Side-chain variants of a minibinder against the HPr-like protein Crh

The target is the HPr-like protein Crh from Paenibacillus: MEQTYTIQSELGIHVRPAKQIVEAAKKYPACSVFLEKDGKRVSVKSLVNVLTLGAKHGDTVTLITEGEQEAAVQDEIGAIFADIAGNHHAPGAGQ

The starting design is a minibinder of 65 residues: NLPGVSPAQMRRLMRILDRKADEMVRDMQRRFGPDESNPEAVARVKARIVRMARRGIAALVRANQ

In silico complex, binder last:
Amino acid sequence: MEQTYTIQSELGIHVRPAKQIVEAAKKYPACSVFLEKDGKRVSVKSLVNVLTLGAKHGDTVTLITEGEQEAAVQDEIGAIFADIAGNHHAPGAGQ
Amino acid sequence: NLPGVSPAQMRRLMRILDRKADEMVRDMQRRFGPDESNPEAVARVKARIVRMARRGIAALVRANQ
């Protein structure tokens, strides 16, 4: 499964969300989890890989999951990316 | 893939770098508290980890020449 995110945090993927991504990915050993940016794909089961990807504000990254529970992994890590996006929703009145 | 570096060498290097990165994060949290309240410390630790990783990879490539 693949889902694309635009990084809206001025800090990019900084240390705290990077650790959260790694911990989430490690919970699912039967699922391969990658981040891809500018054609470079790295496993997110390594904190160093996530931090060295160089994802900055305005960059587009793709979360790739393949294996068991890949949809659950997408949902869990996707929520972390929503935090990186700086909660890009404006809670509207009634929507 | 890096020239002259086997996948096994790269995996071993990544394990070492990840352990060191985790220690640097723990040290930051001990010295400055939660990272949300100190964004400058967070940025500095990230930069140090990235530099360490790039230097480690470069050293491994040189050792295999």

The site is a largely helical surface of Crh. On one side, target Ser46 leads into Leu47, Val48, Leu51 and Thr52, a mostly nonpolar patch. On the other, a loop carrying Leu11, Ile13 and His14 runs into Val15 and the basic Arg16 and Lys19. The binder meets this surface with two helices and the loop between them. All structures and binding outcomes here are computed predictions, with no experimental measurement behind them. Each mutant is made from, and compared with, the working design, meaning the best design so far.

Were the binder to take on methionine in place of Glu36, the predicted result would be a large improvement in binding. The glutamate, in the connecting loop, forms a salt bridge with target Arg16, whereas methionine lies against Val15, Arg16 and Lys19. Binder Asp22 loses its salt bridge to Lys19, and Asp35 its hold on Arg16. A flexible nonpolar chain covering the valine and the aliphatic stems of the basic residues seems to outweigh these polar losses. This mutant becomes the working design.

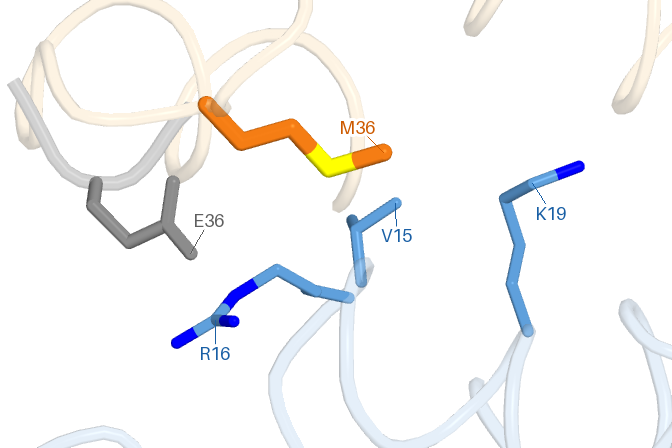
Methionine in place of Glu36 beside target Val15, Arg16 and Lys19, with the old binder laid onto the new pose, the old side chain gray, the new one orange and target residues blue. Dashes in these pictures mark polar contacts in a single prediction; the discussion ignores those that don't recur across predictions.

Isoleucine in place of Asp35, together with arginine in place of Lys46, is predicted to make the binder stick much less tightly. Asp35 only grazes target Arg16, while Lys46, in the second helix, hydrogen-bonds to the Ile13 backbone and rests on Leu51. The mutant cannot be placed reliably on the target, and neither edit can be singled out as the cause.

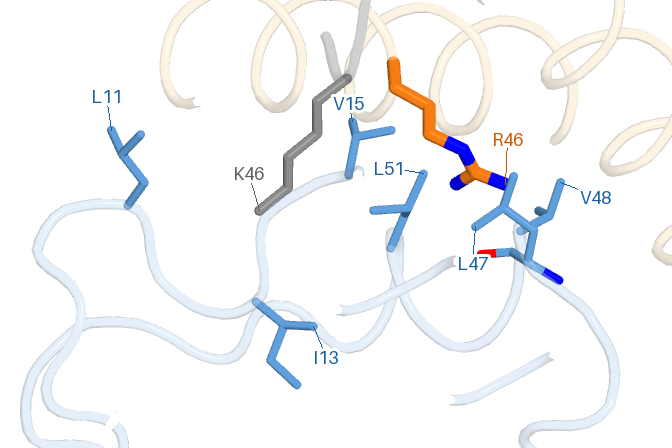
Arginine in place of Lys46, laid onto the earlier pose near target Ile13, Val15 and Leu51.

The computed outcome for asparagine in place of Met14 with tyrosine in place of Ala21 is a large loss. Both sit in the first helix, Met14 against target Val48 and Ala21 just within reach of Leu47 and Val48. No dependable complex emerges. Asparagine may withdraw nonpolar cover from Val48, tyrosine may be too large for the space, or both.

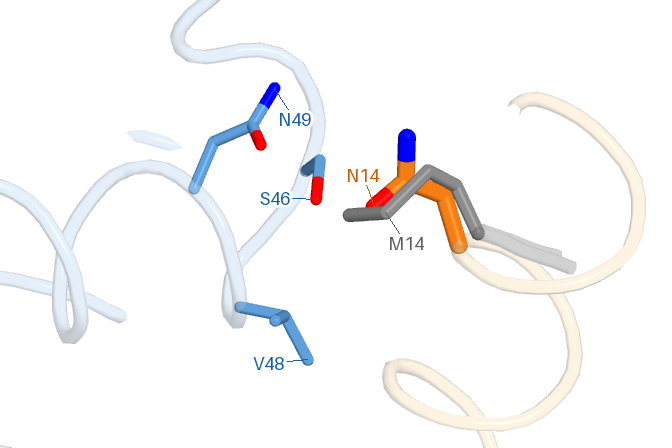
Asparagine in place of Met14, overlaid on the earlier pose beside target Ser46, Val48 and Asn49.

Putting tyrosine in place of Asp18 should make binding much weaker. From the first helix, the aspartate fits against target Ser46 and Val48 and hydrogen-bonds to Ser46 and to the backbone of Leu47 and Val48. A carboxylate suits the free backbone amides at the start of a helix, and a bulky phenol probably cannot fill that role, although the mutant's binding mode is unresolved.

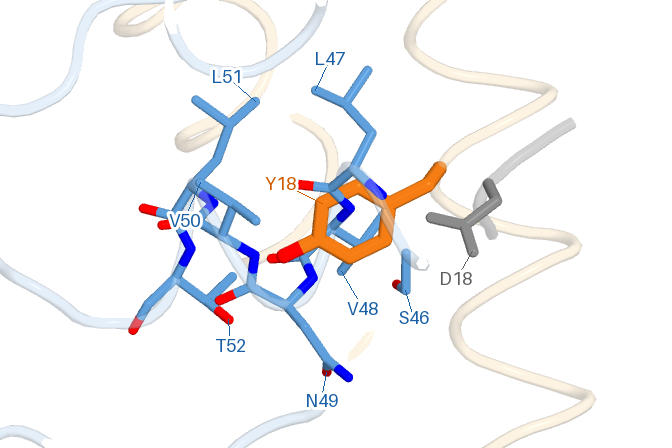
Tyrosine in place of Asp18, superposed on the earlier pose along target Ser46 to Thr52.

With isoleucine in place of Leu17, the modelled interaction loses a great deal of strength against the working design. This first-helix leucine only brushes target Val48, and the mutant has no trustworthy pose, so the contacts do not explain the loss. Isoleucine branches next to the backbone, which may disturb the helix or its packing.

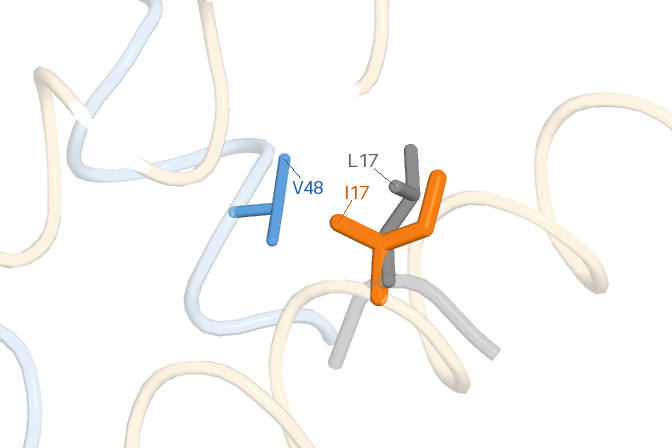
Isoleucine in place of Leu17, laid onto the earlier pose next to target Val48.

For leucine in place of Met28 combined with serine in place of Lys46, the predicted effect on binding is favorable. Met28, in the first helix, has no lasting target contact, and leucine just reaches Val15. At binder position 46, the lysine's contacts with target Ile13 and Leu51 give way to packing against His14 and a hydrogen bond to the Val15 backbone. Binder Val50 now meets Leu51, while Met36 leaves Lys19. The shorter residue may let the second helix settle closer, though the credit cannot be divided between the edits. Both are carried into the working design.

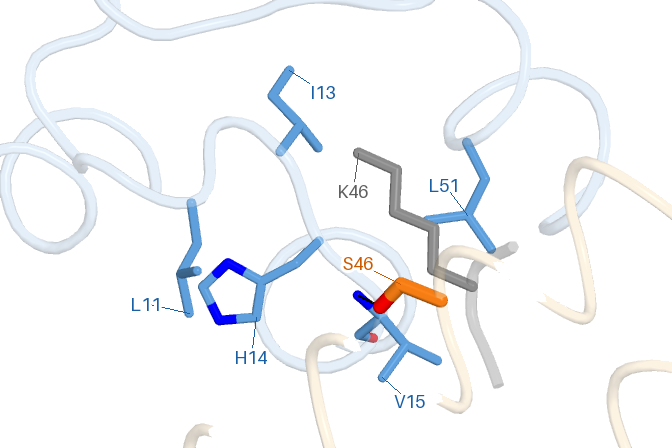
Serine in place of Lys46 among target Leu11, Ile13, His14, Val15 and Leu51.

Were the second helix to take on isoleucine in place of Pro39 and valine in place of Ala53, the expected result would be a loss of binding. Marginal contacts become real packing at both positions, Ile39 against target Leu11 and Val53 against Val48 and Thr52. Added contact does not account for a loss; possibly the helix depends on the proline near its start, or on the small alanine.

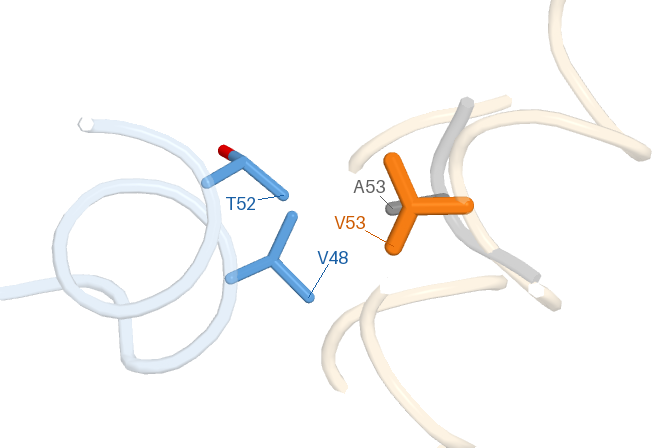
Valine in place of Ala53, facing target Val48 and Thr52.

Put simply, tyrosine in place of Gln29 is predicted to make the binder stick less tightly. The glutamine, in the first helix, makes no consistent contact with Crh, and the tyrosine only skims target Lys19. The ring gains little there, but the contacts leave its cost unexplained.

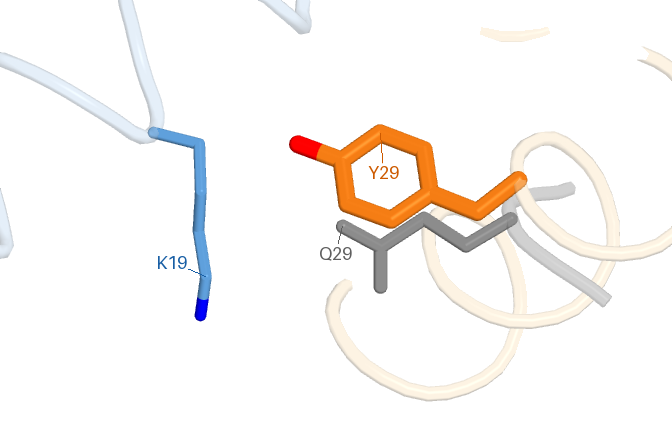
Tyrosine in place of Gln29 near target Lys19.

The modelled outcome for tyrosine in place of Leu17, with the working design as the point of comparison, is a loss. In that design the leucine now sits snugly against target Val48, whereas tyrosine makes only glancing contact. An aliphatic chain probably matches the valine better than a flat ring with a polar tip.

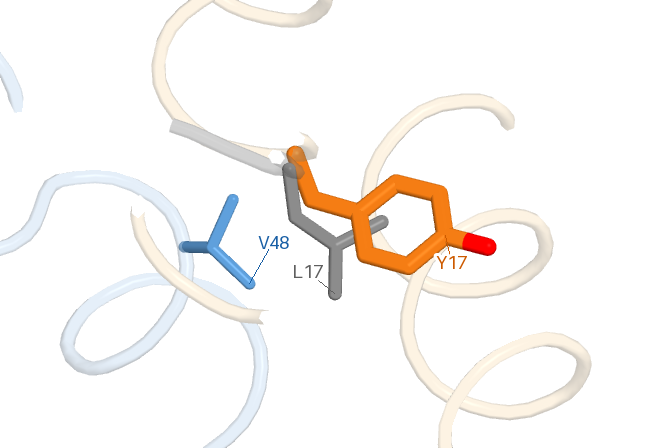
Tyrosine in place of Leu17 beside target Val48.

Introducing valine in place of Leu17 should make binding far weaker. Both residues pack against target Val48, so no lost contact explains the difference. Valine shares isoleucine's branching at the beta carbon, and the heavy predicted losses with both suggest that this helical position tolerates that shape poorly.

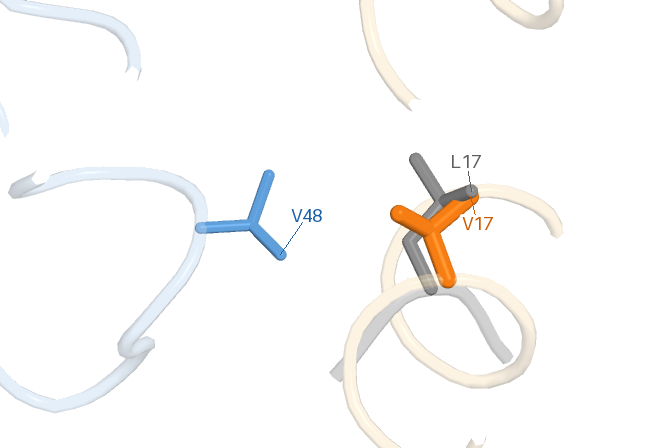
Valine in place of Leu17, with target Val48.

The interaction made with threonine in place of binder Ser46 is predicted to keep about the strength of the working design. Threonine retains the packing against target His14 and the hydrogen bond to the Val15 backbone, and the backbone of binder Asp35 gains a hydrogen bond to Arg16. Either small hydroxyl residue appears to serve, and the working design keeps serine.

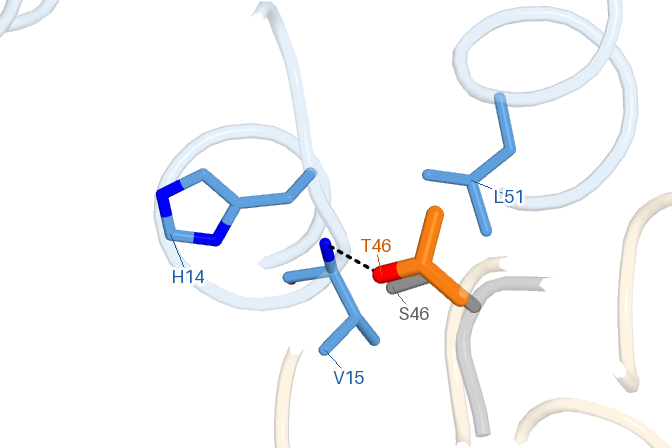
Threonine in place of binder Ser46 near target His14, Val15 and Leu51.

For asparagine in place of Asp18 together with lysine in place of binder Ser46, the computed effect is strongly unfavorable. Asparagine reproduces the aspartate's contacts with target Ser46, Leu47 and Val48, but without the charge that probably strengthens them. Lysine returns to the Ile13 backbone and lies against Val15 and Leu51, and both it and binder Val42 lack the previous packing against His14. Either edit could contribute.

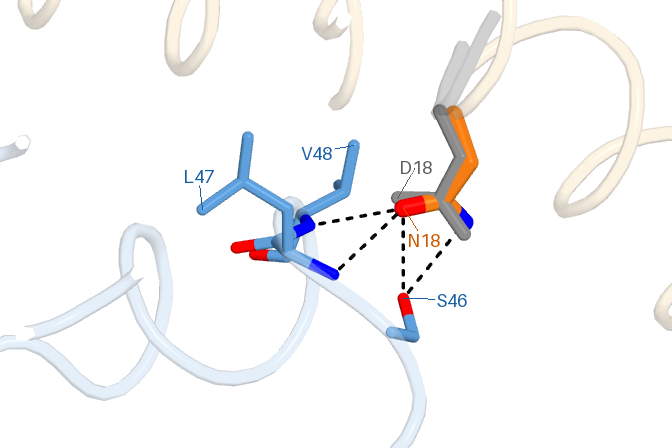
Asparagine in place of Asp18 at target Ser46, Leu47 and Val48.

Were the binder to carry alanine in place of both Met36 and its own Ser46, the predicted result would be a large loss of binding. Ala36 no longer reaches target Arg16, and Ala46 gives up His14 and the backbone hydrogen bond, keeping only a faint touch on Val15. Binder Pro39 gains packing against Leu11, apparently too little to offset the combined trimming.

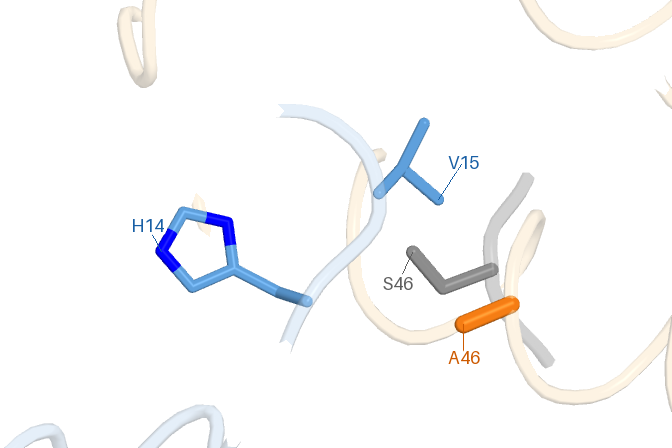
Alanine in place of binder Ser46 beside target His14 and Val15.

Phenylalanine in place of Ile57 is expected to make the binder stick more tightly. The isoleucine, late in the second helix, has no persistent target contact, and phenylalanine only just reaches target Val48. So light a touch hardly explains the gain; the ring may also improve packing within the binder at the edge of the site. The edit joins the working design.

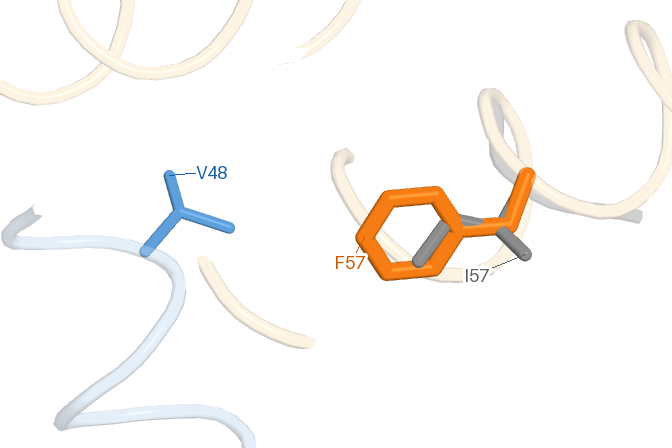
Phenylalanine in place of Ile57 near target Val48.

The predicted outcome for tyrosine in place of Asp18 with tryptophan in place of Pro39 is a large loss. The pair removes the carboxylate that binds target Ser46, Leu47 and Val48 and adds a large ring where proline lightly touches Leu11. No reliable pose results. Tyrosine alone is very costly in the earlier background and may suffice here, which leaves the tryptophan's effect unknown.

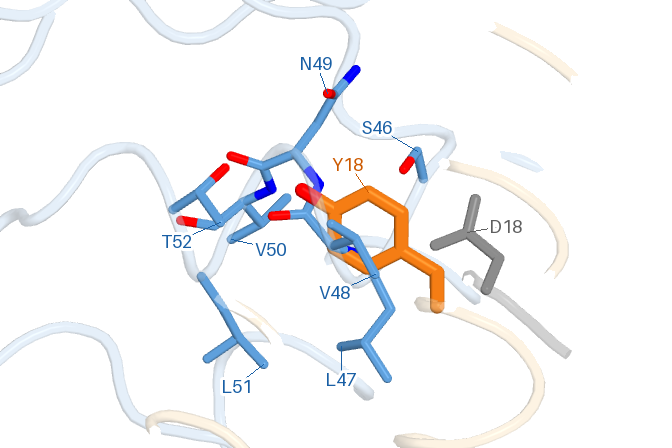
Tyrosine in place of Asp18, with the double mutant laid onto the earlier pose along target Ser46 to Thr52.

Adding glutamate in place of Leu17 and threonine in place of Asp35 should make binding weaker. Packing against target Val48 dwindles to a slight touch with glutamate, while position 35 stays at the fringe of Arg16. A charge beside a nonpolar valine is a plausible cause, though the threonine cannot be excluded.

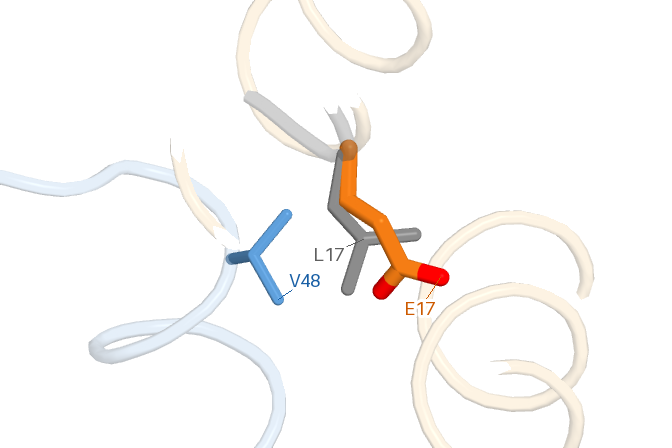
Glutamate in place of Leu17 next to target Val48.

With asparagine in place of binder Ser46, the computed interaction loses strength against the working design. Asparagine keeps the contact with target His14 and the bond to the Val15 backbone, and also packs against Val15. However, binder Val42 parts from His14, and Asp22 loses the salt bridge to Lys19 that the working design has regained. The larger side chain may nudge the binder out of its close fit.

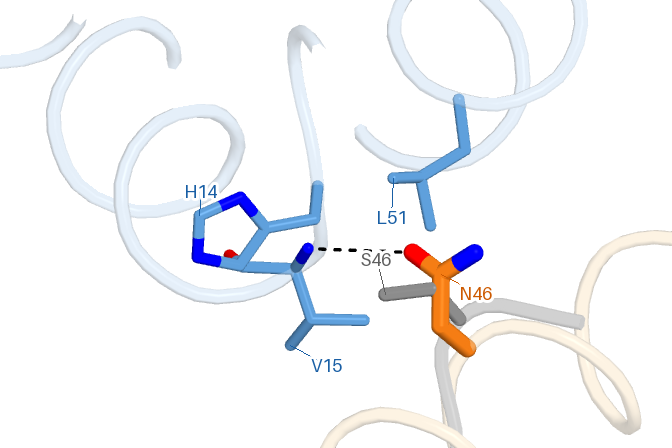
Asparagine in place of binder Ser46 among target His14, Val15 and Leu51.

For tyrosine in place of Asp18 paired with isoleucine in place of Ala43, the predicted effect is strongly unfavorable. Tyrosine rests on target Ser46 and hydrogen-bonds to Lys26, but the aspartate's bonds to Ser46 and the Leu47 and Val48 backbone are gone, as is the salt bridge from binder Asp22 to Lys19. In the second helix, Ile43 packs against target Leu11, which alanine scarcely reaches, yet this seems poor compensation.

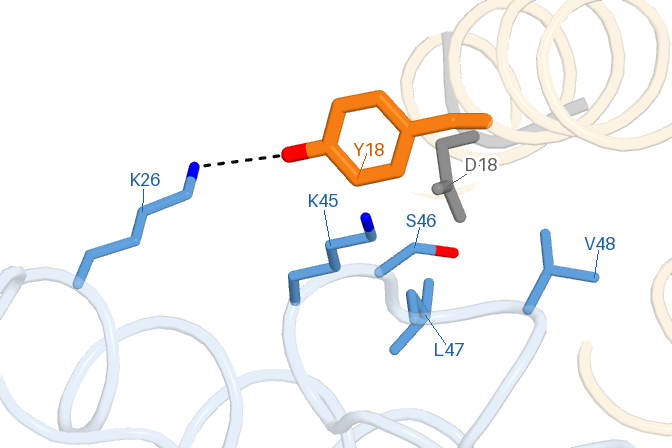
Tyrosine in place of Asp18, with target Lys26, Lys45, Ser46, Leu47 and Val48.

Were the binder to take on threonine in place of Ala53, the expected result would be a large loss of binding. Threonine presses against target Val48 and Thr52, which alanine only grazes, and binder Leu17 loses its packing against Val48. A branched residue here probably crowds the interface, a reading that also fits the double mutant containing Val53.

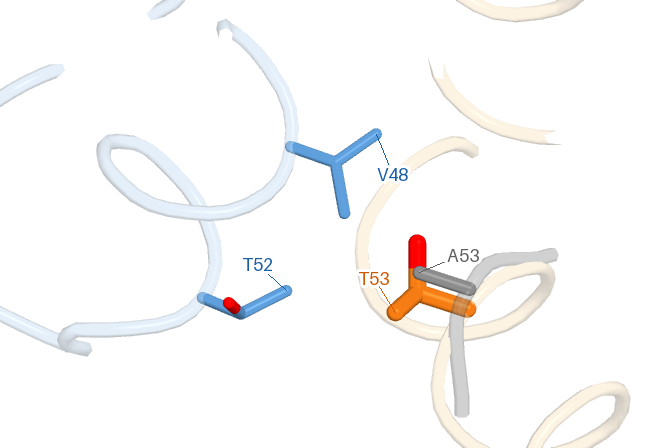
Threonine in place of Ala53, facing target Val48 and Thr52.

The best design overall carries leucine in place of Met28, methionine in place of Glu36, serine in place of Lys46 and phenylalanine in place of Ile57. It is predicted to bind far better than the start, and its interface is modelled with confidence.

Its sequence is: NLPGVSPAQMRRLMRILDRKADEMVRDLQRRFGPDMSNPEAVARVSARIVRMARRGFAALVRANQ

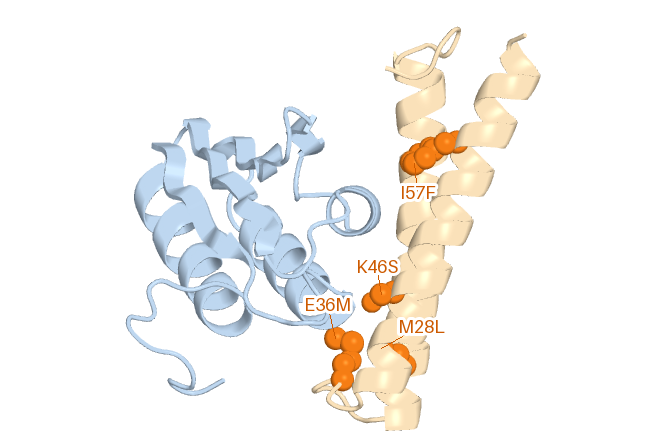
The whole final complex, with Crh pale blue, the binder pale orange and the side chains that differ from the start as orange spheres.

Against Crh, the predictions favor an aspartate at binder position 18, hydrogen-bonded to target Ser46 and the backbone of Leu47 and Val48. Around it they favor closely fitted nonpolar residues: binder Met14 and Leu17 on target Val48, Ala21 on Leu47, and Ile49 and Val50 on Leu51, with a small alanine at 53 and phenylalanine at 57. Across the site, they prefer methionine to glutamate at 36, against target Arg16, and serine or threonine at 46, against His14 and the Val15 backbone. Binder Val42 on His14 and Val15, and Asp22 paired with Lys19, complete that side.

The predictions disfavor tyrosine at binder position 18 or 29, beta-branched residues or tyrosine at 17, asparagine at 46 and threonine at 53. Extra bulk toward target Leu11 appears only in double mutants, all predicted to bind less well. More generally, they argue against enlarging a side chain when its new contact comes at the expense of the backbone hydrogen bonds or the neighboring packing already in place.